# Stepwise replacements in a minibinder against a CarD family regulator

The target was a bacterial CarD family transcriptional regulator.

Target sequence: MFNIGDVAVYPAHGVGVIEAVENKVIGGEERTFYVMRILENNMTVLVPKDSAERVGLRQVISREEAQEVYRILSEKEVSINHQTWNRRYREYMEKIKSGSIFEVARVYRDLHLVRQSKPLSYGERKLFDTARSLLVRELSLAEGLKEEEVEEKIRKALS

Starting binder sequence: RKIELKDGKIFLVRPPINGFEPEEYKLIKQDGQFYAKNKDGILFVLKEEFLETENVEVLEKLR

The two are predicted to dock like this:
Amino acid sequence: MFNIGDVAVYPAHGVGVIEAVENKVIGGEERTFYVMRILENNMTVLVPKDSAERVGLRQVISREEAQEVYRILSEKEVSINHQTWNRRYREYMEKIKSGSIFEVARVYRDLHLVRQSKPLSYGERKLFDTARSLLVRELSLAEGLKEEEVEEKIRKALS
Amino acid sequence: RKIELKDGKIFLVRPPINGFEPEEYKLIKQDGQFYAKNKDGILFVLKEEFLETENVEVLEKLR
Repeated sequence: MFNIGDVAVYPAHGVGVIEAVENKVIGGEERTFYVMRILENNMTVLVPKDSAERVGLRQVISREEAQEVYRILSEKEVSINHQTWNRRYREYMEKIKSGSIFEVARVYRDLHLVRQSKPLSYGERKLFDTARSLLVRELSLAEGLKEEEVEEKIRKALS
Repeated sequence: RKIELKDGKIFLVRPPINGFEPEEYKLIKQDGQFYAKNKDGILFVLKEEFLETENVEVLEKLR
């Protein structure tokens, strides 16, 4: 349940603000929507209120959960799946779409490790950048830190 | 390149360069506004500039 002015996270799209709760008839169907603005790209998204939990709309993580993100990023004993490119790409996409910041952290960590061995493909680079943006923006809010400070903490965790 | 979207058309967004998996959307044009509706009923409000990007693929429903 969200109120106007609340910050929420929508899977794969990241942090947004609930700007309104409106009953609307769109495409012939009457529903109540959260009117949400995504901070990354300023896109407006209408989330049916009765679907919000099912689609994974959630609150920003706690400070304790932020610490777990950094712990995941700092894990050094990880197994990188060497399946086909298409299958690995799909697995990363599923993790980003899961709505779990911890899964997003694992994607970012894994792609950082892959990058050490070979250049990332175009698709991998886009996933890498998407995962970074999702992490930085949410951790900034969770910790009350500037984004550049979070980027430095992420860099240190990965080193 | 410009992509023209018409009410009722369904389009697929390619695995976006931004990391999204292709999805089928229903285009809704109403009251001067464009919406892309996904399978969960989420409505993405489309800006005119978004409709003109190369990151959007429009696949017409064959029916």

All structures and effects on binding described here were computed, and none was measured.

## Step 1: Q30W and K47L

In the starting binder, Q30 hydrogen-bonded to the backbone of target V25 and G27, while K47 had no lasting contact. The pair of replacements was predicted to be harmful. W30 lay against target K24, V25 and I26 but bonded only to V25, and binder I28, Y35 and K37 lost contacts, suggesting that the large ring disturbed its neighbors.

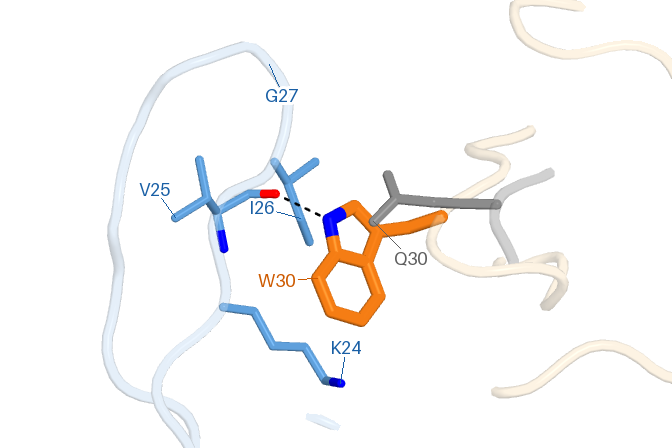
Q30W beside target K24 to G27, with the old side chain gray, the new one orange and target residues blue. The close-ups each come from a single predicted structure, whose polar contacts are dashed; some don't hold up in repeat predictions, and the text doesn't count them.

## Step 2: E4K, I42N, F44Y and V45T

On binder strand 4, I42 touched target Y10, V47 and V55; F44 touched target Y10, H13, M43 and V45; and V45 paired backbones with target T44. Binder E4 had no partner. Predicted affinity fell sharply. N42 and Y44 both hydrogen-bonded to target Y10 but gave up packing, while T45 kept the pairing. The new polar bonds probably could not repay the lost hydrophobic contact.

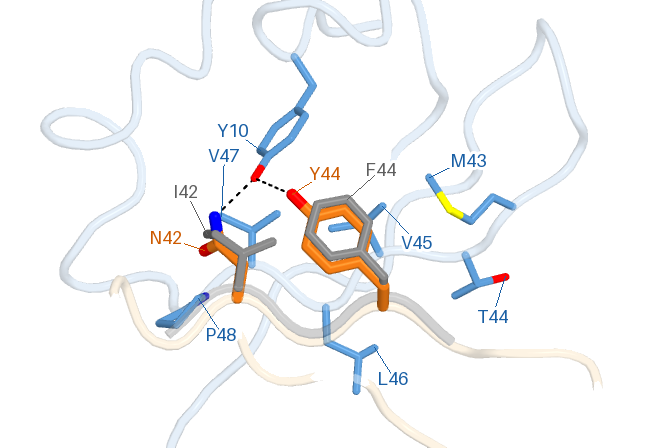
F44Y and I42N with target Y10 and M43 to P48.

## Step 3: F20H, E21N, K37Y and V45N

Binder F20 grazed target H13, Y89 and M93, E21 and K37 formed salt bridges with target K97 and E29, and V45 paired with target T44. The set was predicted to destabilize the complex greatly. The variant could not be placed reliably, so no contacts explained the result.

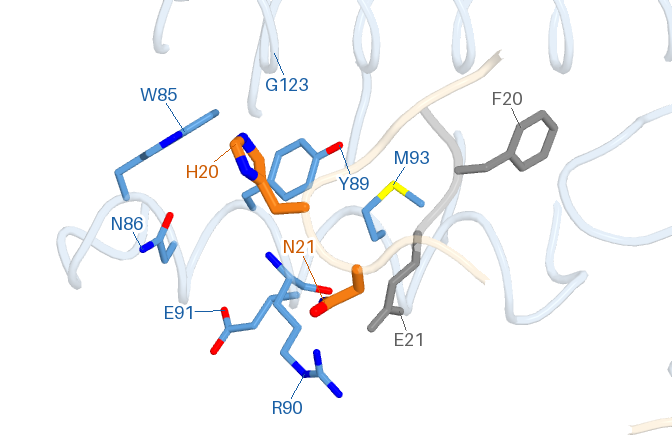
F20H and E21N, overlaid on the earlier design's pose, near target Y89, R90 and M93.

## Step 4: G19A, F20H, E21N and L43Y

The same replacements at F20 and E21 came with changes at G19, which had no partner, and L43, which rested on target I26, F33 and L46. They were predicted to be harmless, and the starting design remained the current lead. Y43 preserved leucine's contacts, N21 met target M93, and H20 reached target M93, K126, L127 and T130, perhaps offsetting the lost salt bridge.

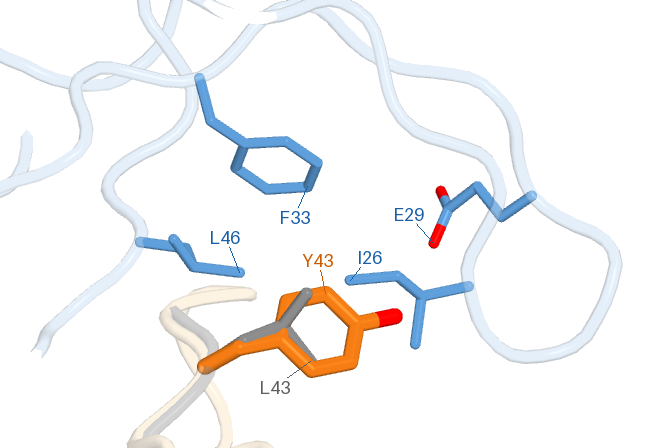
L43Y with target I26, E29, F33 and L46.

## Step 5: E21M and L43Y

Binder E21 bridged to target K97, and L43 both touched and paired backbones with target L46. Predicted affinity held about level, and neither replacement was kept. Y43 again behaved like leucine, while M21 exchanged the salt bridge for packing against target A12, H13 and M93, apparently an even trade.

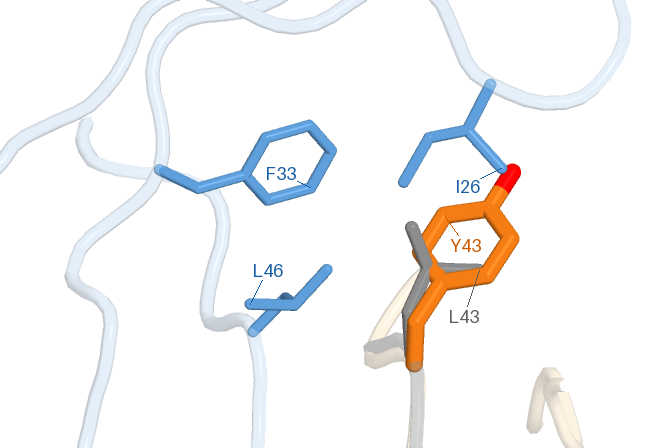
L43Y against target I26, F33 and L46.

## Step 6: I28A and F44V

Binder I28 covered target I26 and G27, and F44 spanned target Y10, H13, M43 and V45. Shortening both was predicted to be very harmful. The binder shifted, A28 only brushed target I26, and V44 retained just target M43. Lost nonpolar packing was the likely cause, although the two sites were not separated.

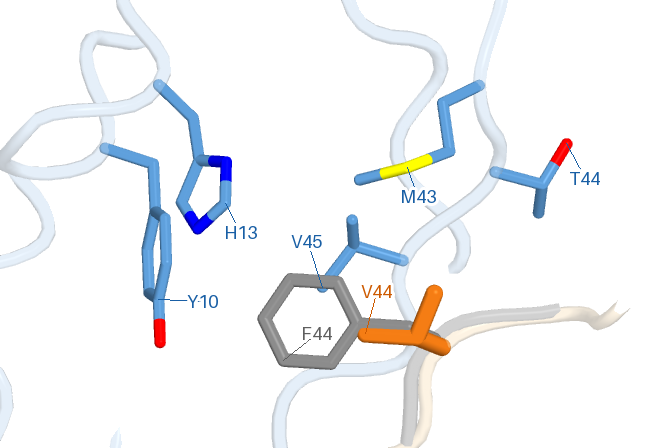
F44V with target Y10, H13 and M43 to V45.

## Step 7: N18Y and L43I

Binder loop residue N18 had no stable contact, whereas L43 sat on target I26, F33 and L46. Predicted affinity rose, and this variant became the current lead. I43 kept the same partners, and Y18 hydrogen-bonded to target Y89 and lay against K126, L127 and T130. In a shifted pose, binder P15 to I17 gained contacts with target A12 and H13. The better-engaged loop may explain the gain, but neither replacement was tested alone.

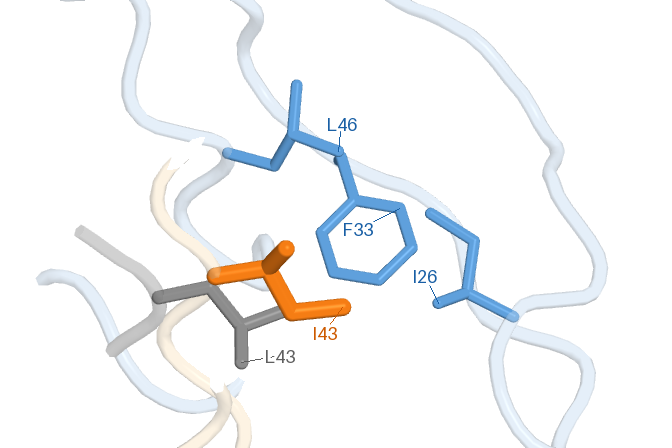
L43I among target I26, F33 and L46.

## Step 8: G19F, F20L, G41I and K47H

In the current lead, F20 contacted target P11, A12 and K97. G19 skimmed target M93 and K97, G41 skimmed the surface around target F33, and K47 had no partner. The combination was predicted to destabilize the complex strongly. F19 gained packing around target M93 and I41 reached target V55, but L20 made little contact and binder I17 lost its backbone bond to target A12. Bulk in place of glycine may have distorted the fit.

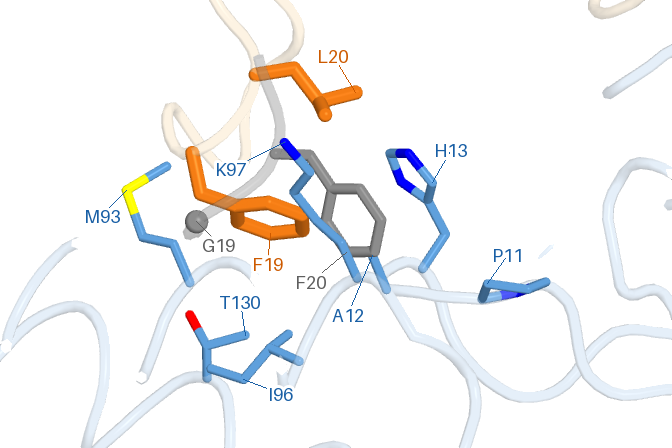
F20L and G19F near target P11, A12, M93, I96 and K97.

## Step 9: Y18M, G19W, Q30T and D40E

Binder Y18 bonded to target Y89, G19 lay near target M93, Q30 bonded to target V25 and G27, and D40 engaged target S51, R54 and V55. Computed affinity fell. W19 took over tyrosine's site at target K126, L127 and T130, while M18 moved to target P11, A12 and K97. E40 kept the salt bridge, but the hydrogen bonds to target Y89, V25 and S51 disappeared, which plausibly outweighed the new contacts.

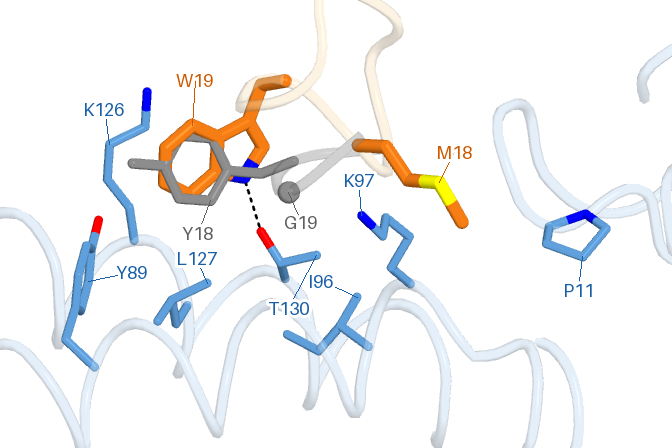
Y18M and G19W with target P11, Y89, K97, K126, L127 and T130.

## Step 10: G19P and I42V

Binder G19 made only glancing contact, and I42 lay on target Y10, V47 and V55. These replacements were predicted to be harmful. The shorter V42 no longer reached target V47. P19 touched target L127 and T130, but binder P15 to I17 lost contacts with target A12 and H13. Either reduced packing or a stiffened loop could have been responsible.

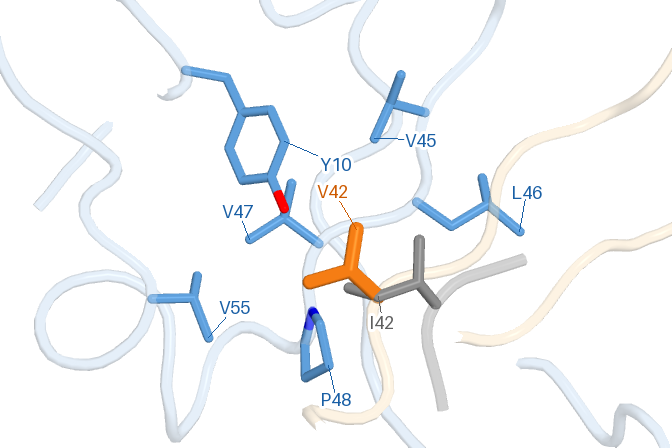
I42V beside target Y10, V47 and V55.

## Step 11: L5M, P15L, E21D and K37Q

Binder P15 touched target A12, E21 now only grazed target K97, K37 bridged to target E29, and L5 had no partner. The set was predicted to stabilize the complex and was carried forward as the current lead. The pose shifted: D21 hydrogen-bonded to target Y89, the G19 backbone bonded to target K126, and I17 and Y18 moved onto target M43 and N41. M5, L15 and Q37 made little or no contact, so the reseated loop seemed the likeliest source of the gain.

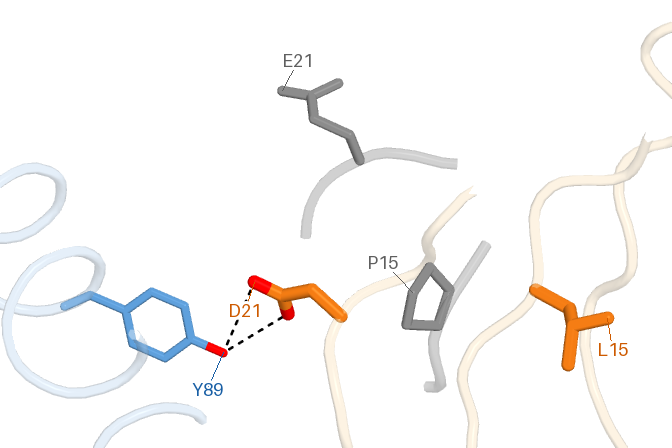
E21D and P15L with target Y89, the old binder overlaid on the new pose.

## Step 12: F20D, D40N, I42F and I43R

Binder F20 nestled against target A12, H13, M93 and T130, D40 bridged to target R54, and I42 and I43 occupied their hydrophobic patches. Predicted affinity fell steeply. D20 traded its packing for polar bonds to target Y122 and K126, and N40 lost the bridge. F42 and R43 stayed packed, with R43 bridging to target E29 but also approaching the like-charged target R31. Lost aromatic packing and poorer electrostatics probably both contributed.

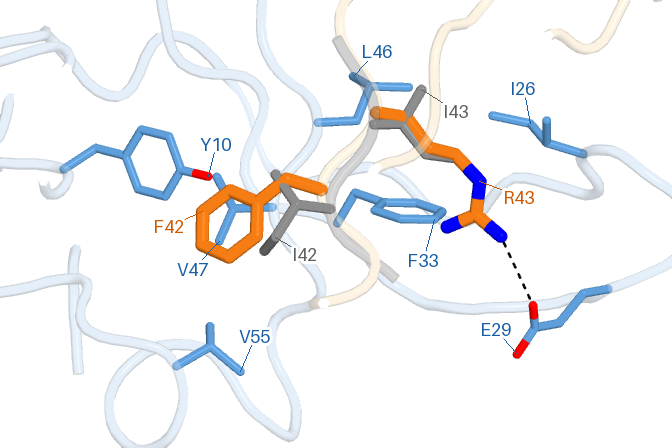
I43R and I42F with target Y10, I26, E29, F33 and V55.

## Step 13: Y18N and I43L

Binder Y18 now touched only target N41, and I43 lay on target I26, F33 and L46. Restoring both starting residues was predicted to be harmless, and the current lead stood. N18 hydrogen-bonded to target H13 and N41, while L43 matched isoleucine's contacts. The rearranged loop apparently did not depend on tyrosine.

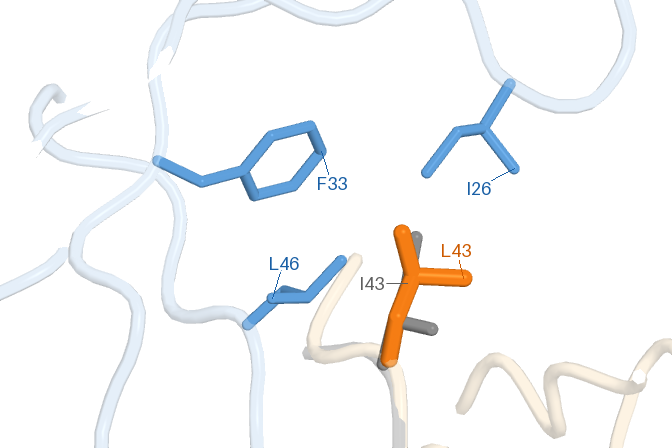
I43L facing target I26, F33 and L46.

## Step 14: Y18G and F44Y

Binder Y18 leaned on target N41, and F44 on target Y10, H13, M43 and V45. Modelled affinity was essentially unchanged, so the variant was not retained. G18 scarcely met the target, but Y44 kept all of phenylalanine's partners and hydrogen-bonded to target Y10. This tolerance suggested that the loss in step 2 owed more to the accompanying replacements than to F44Y.

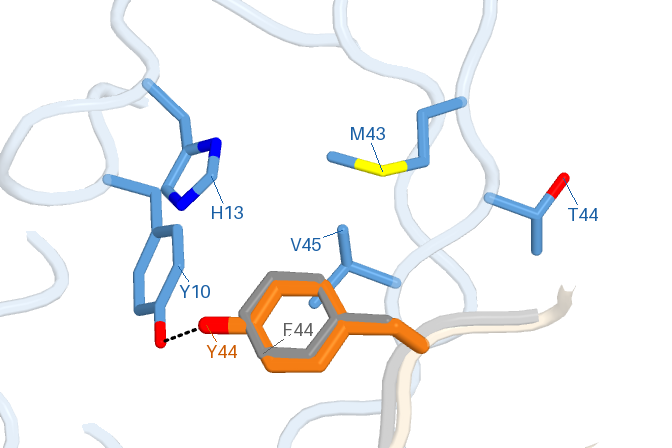
F44Y among target Y10, H13 and M43 to V45.

## Step 15: I10H, I17L, G19L and F44L

Binder I10 brushed target G27, I17 touched target M43, G19 bonded to target K126, and F44 filled the site beside target Y10 and H13. The replacements were predicted to destabilize the complex. H10 and L19 packed against target G27 and T130, respectively, but L17 disengaged and the K126 bond vanished. L44 missed target Y10 and H13, as valine had, consistent with a need for an aromatic ring.

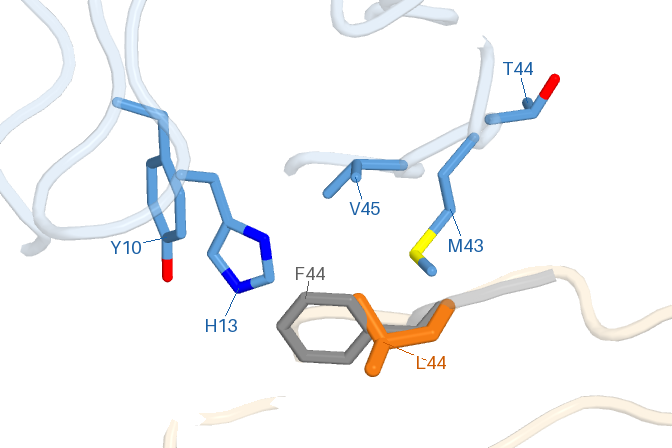
F44L beside target Y10, H13 and M43 to V45.

## Step 16: I43L and T53N

Binder I43 contacted target I26, F33 and L46, whereas T53, in the helix, had no regular partner. The pair was predicted to be harmless and left the current lead in place. L43 reproduced those contacts and N53 gained none, again suggesting that leucine and isoleucine fitted equally well.

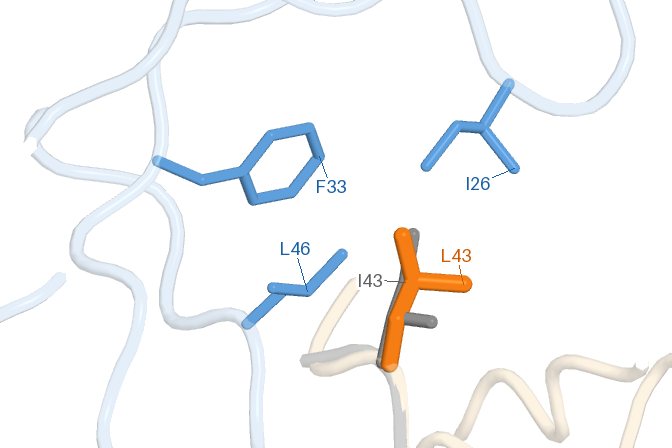
I43L with target I26, F33 and L46.

## Step 17: D21G, E23D, I42K and V45L

Binder D21 bonded to target Y89, E23 bridged to target K97, I42 covered target Y10, V47 and V55, and V45 paired with target T44. A large fall in affinity was predicted. D23 kept the bridge and L45 the pairing, but G21 lost contact, K42 touched only target Y10, and binder D40 released target R54 and V55. A positive charge on a hydrophobic patch near R54 was a likely contributor.

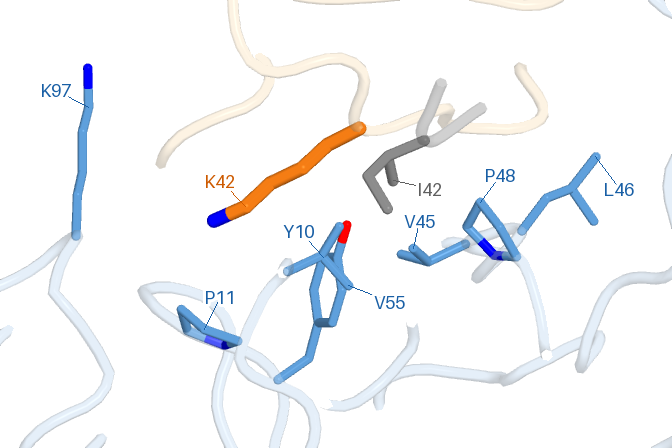
I42K near target Y10, V45, L46, P48 and V55.

## The final design

The best design came from step 11 and carried L5M, P15L, N18Y, E21D, K37Q and L43I. Its predicted affinity was far above that of the start, and its interface was modelled with confidence.

Final binder sequence: RKIEMKDGKIFLVRLPIYGFDPEEYKLIKQDGQFYAQNKDGIIFVLKEEFLETENVEVLEKLR

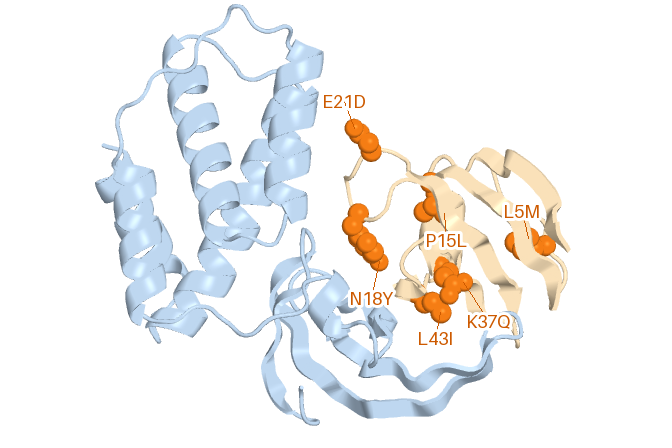
The final complex, with the target pale blue, the binder pale orange and side chains differing from the start as orange spheres.

## What the predictions favored

The predictions favored a binder strand that paired backbones with target T44 and L46 and presented hydrophobic side chains. Binder position 42 did best with isoleucine against target Y10, V47 and V55. Position 43 accepted leucine, isoleucine or tyrosine over target I26, F33 and L46, and position 44 favored phenylalanine or tyrosine, which could reach target Y10 and H13.

Around this core, binder I28 and Y35 covered target I26, Q30 bonded to the nearby target backbone, and acidic D40 and E23 met target R54 and K97. Both gains coincided with a repositioned binder loop, which ended with G19 bonded to target K126, F20 packed around target H13 and M93, and D21 bonded to target Y89. Position 18 was by then permissive.

The predictions disfavored variants with smaller, larger or polar residues at binder position 42, aliphatic residues at 44, charges at 20 or 43, anything larger than alanine at 19, or replacements of Q30 or V45. Because replacements always came in groups, these preferences remained inferences.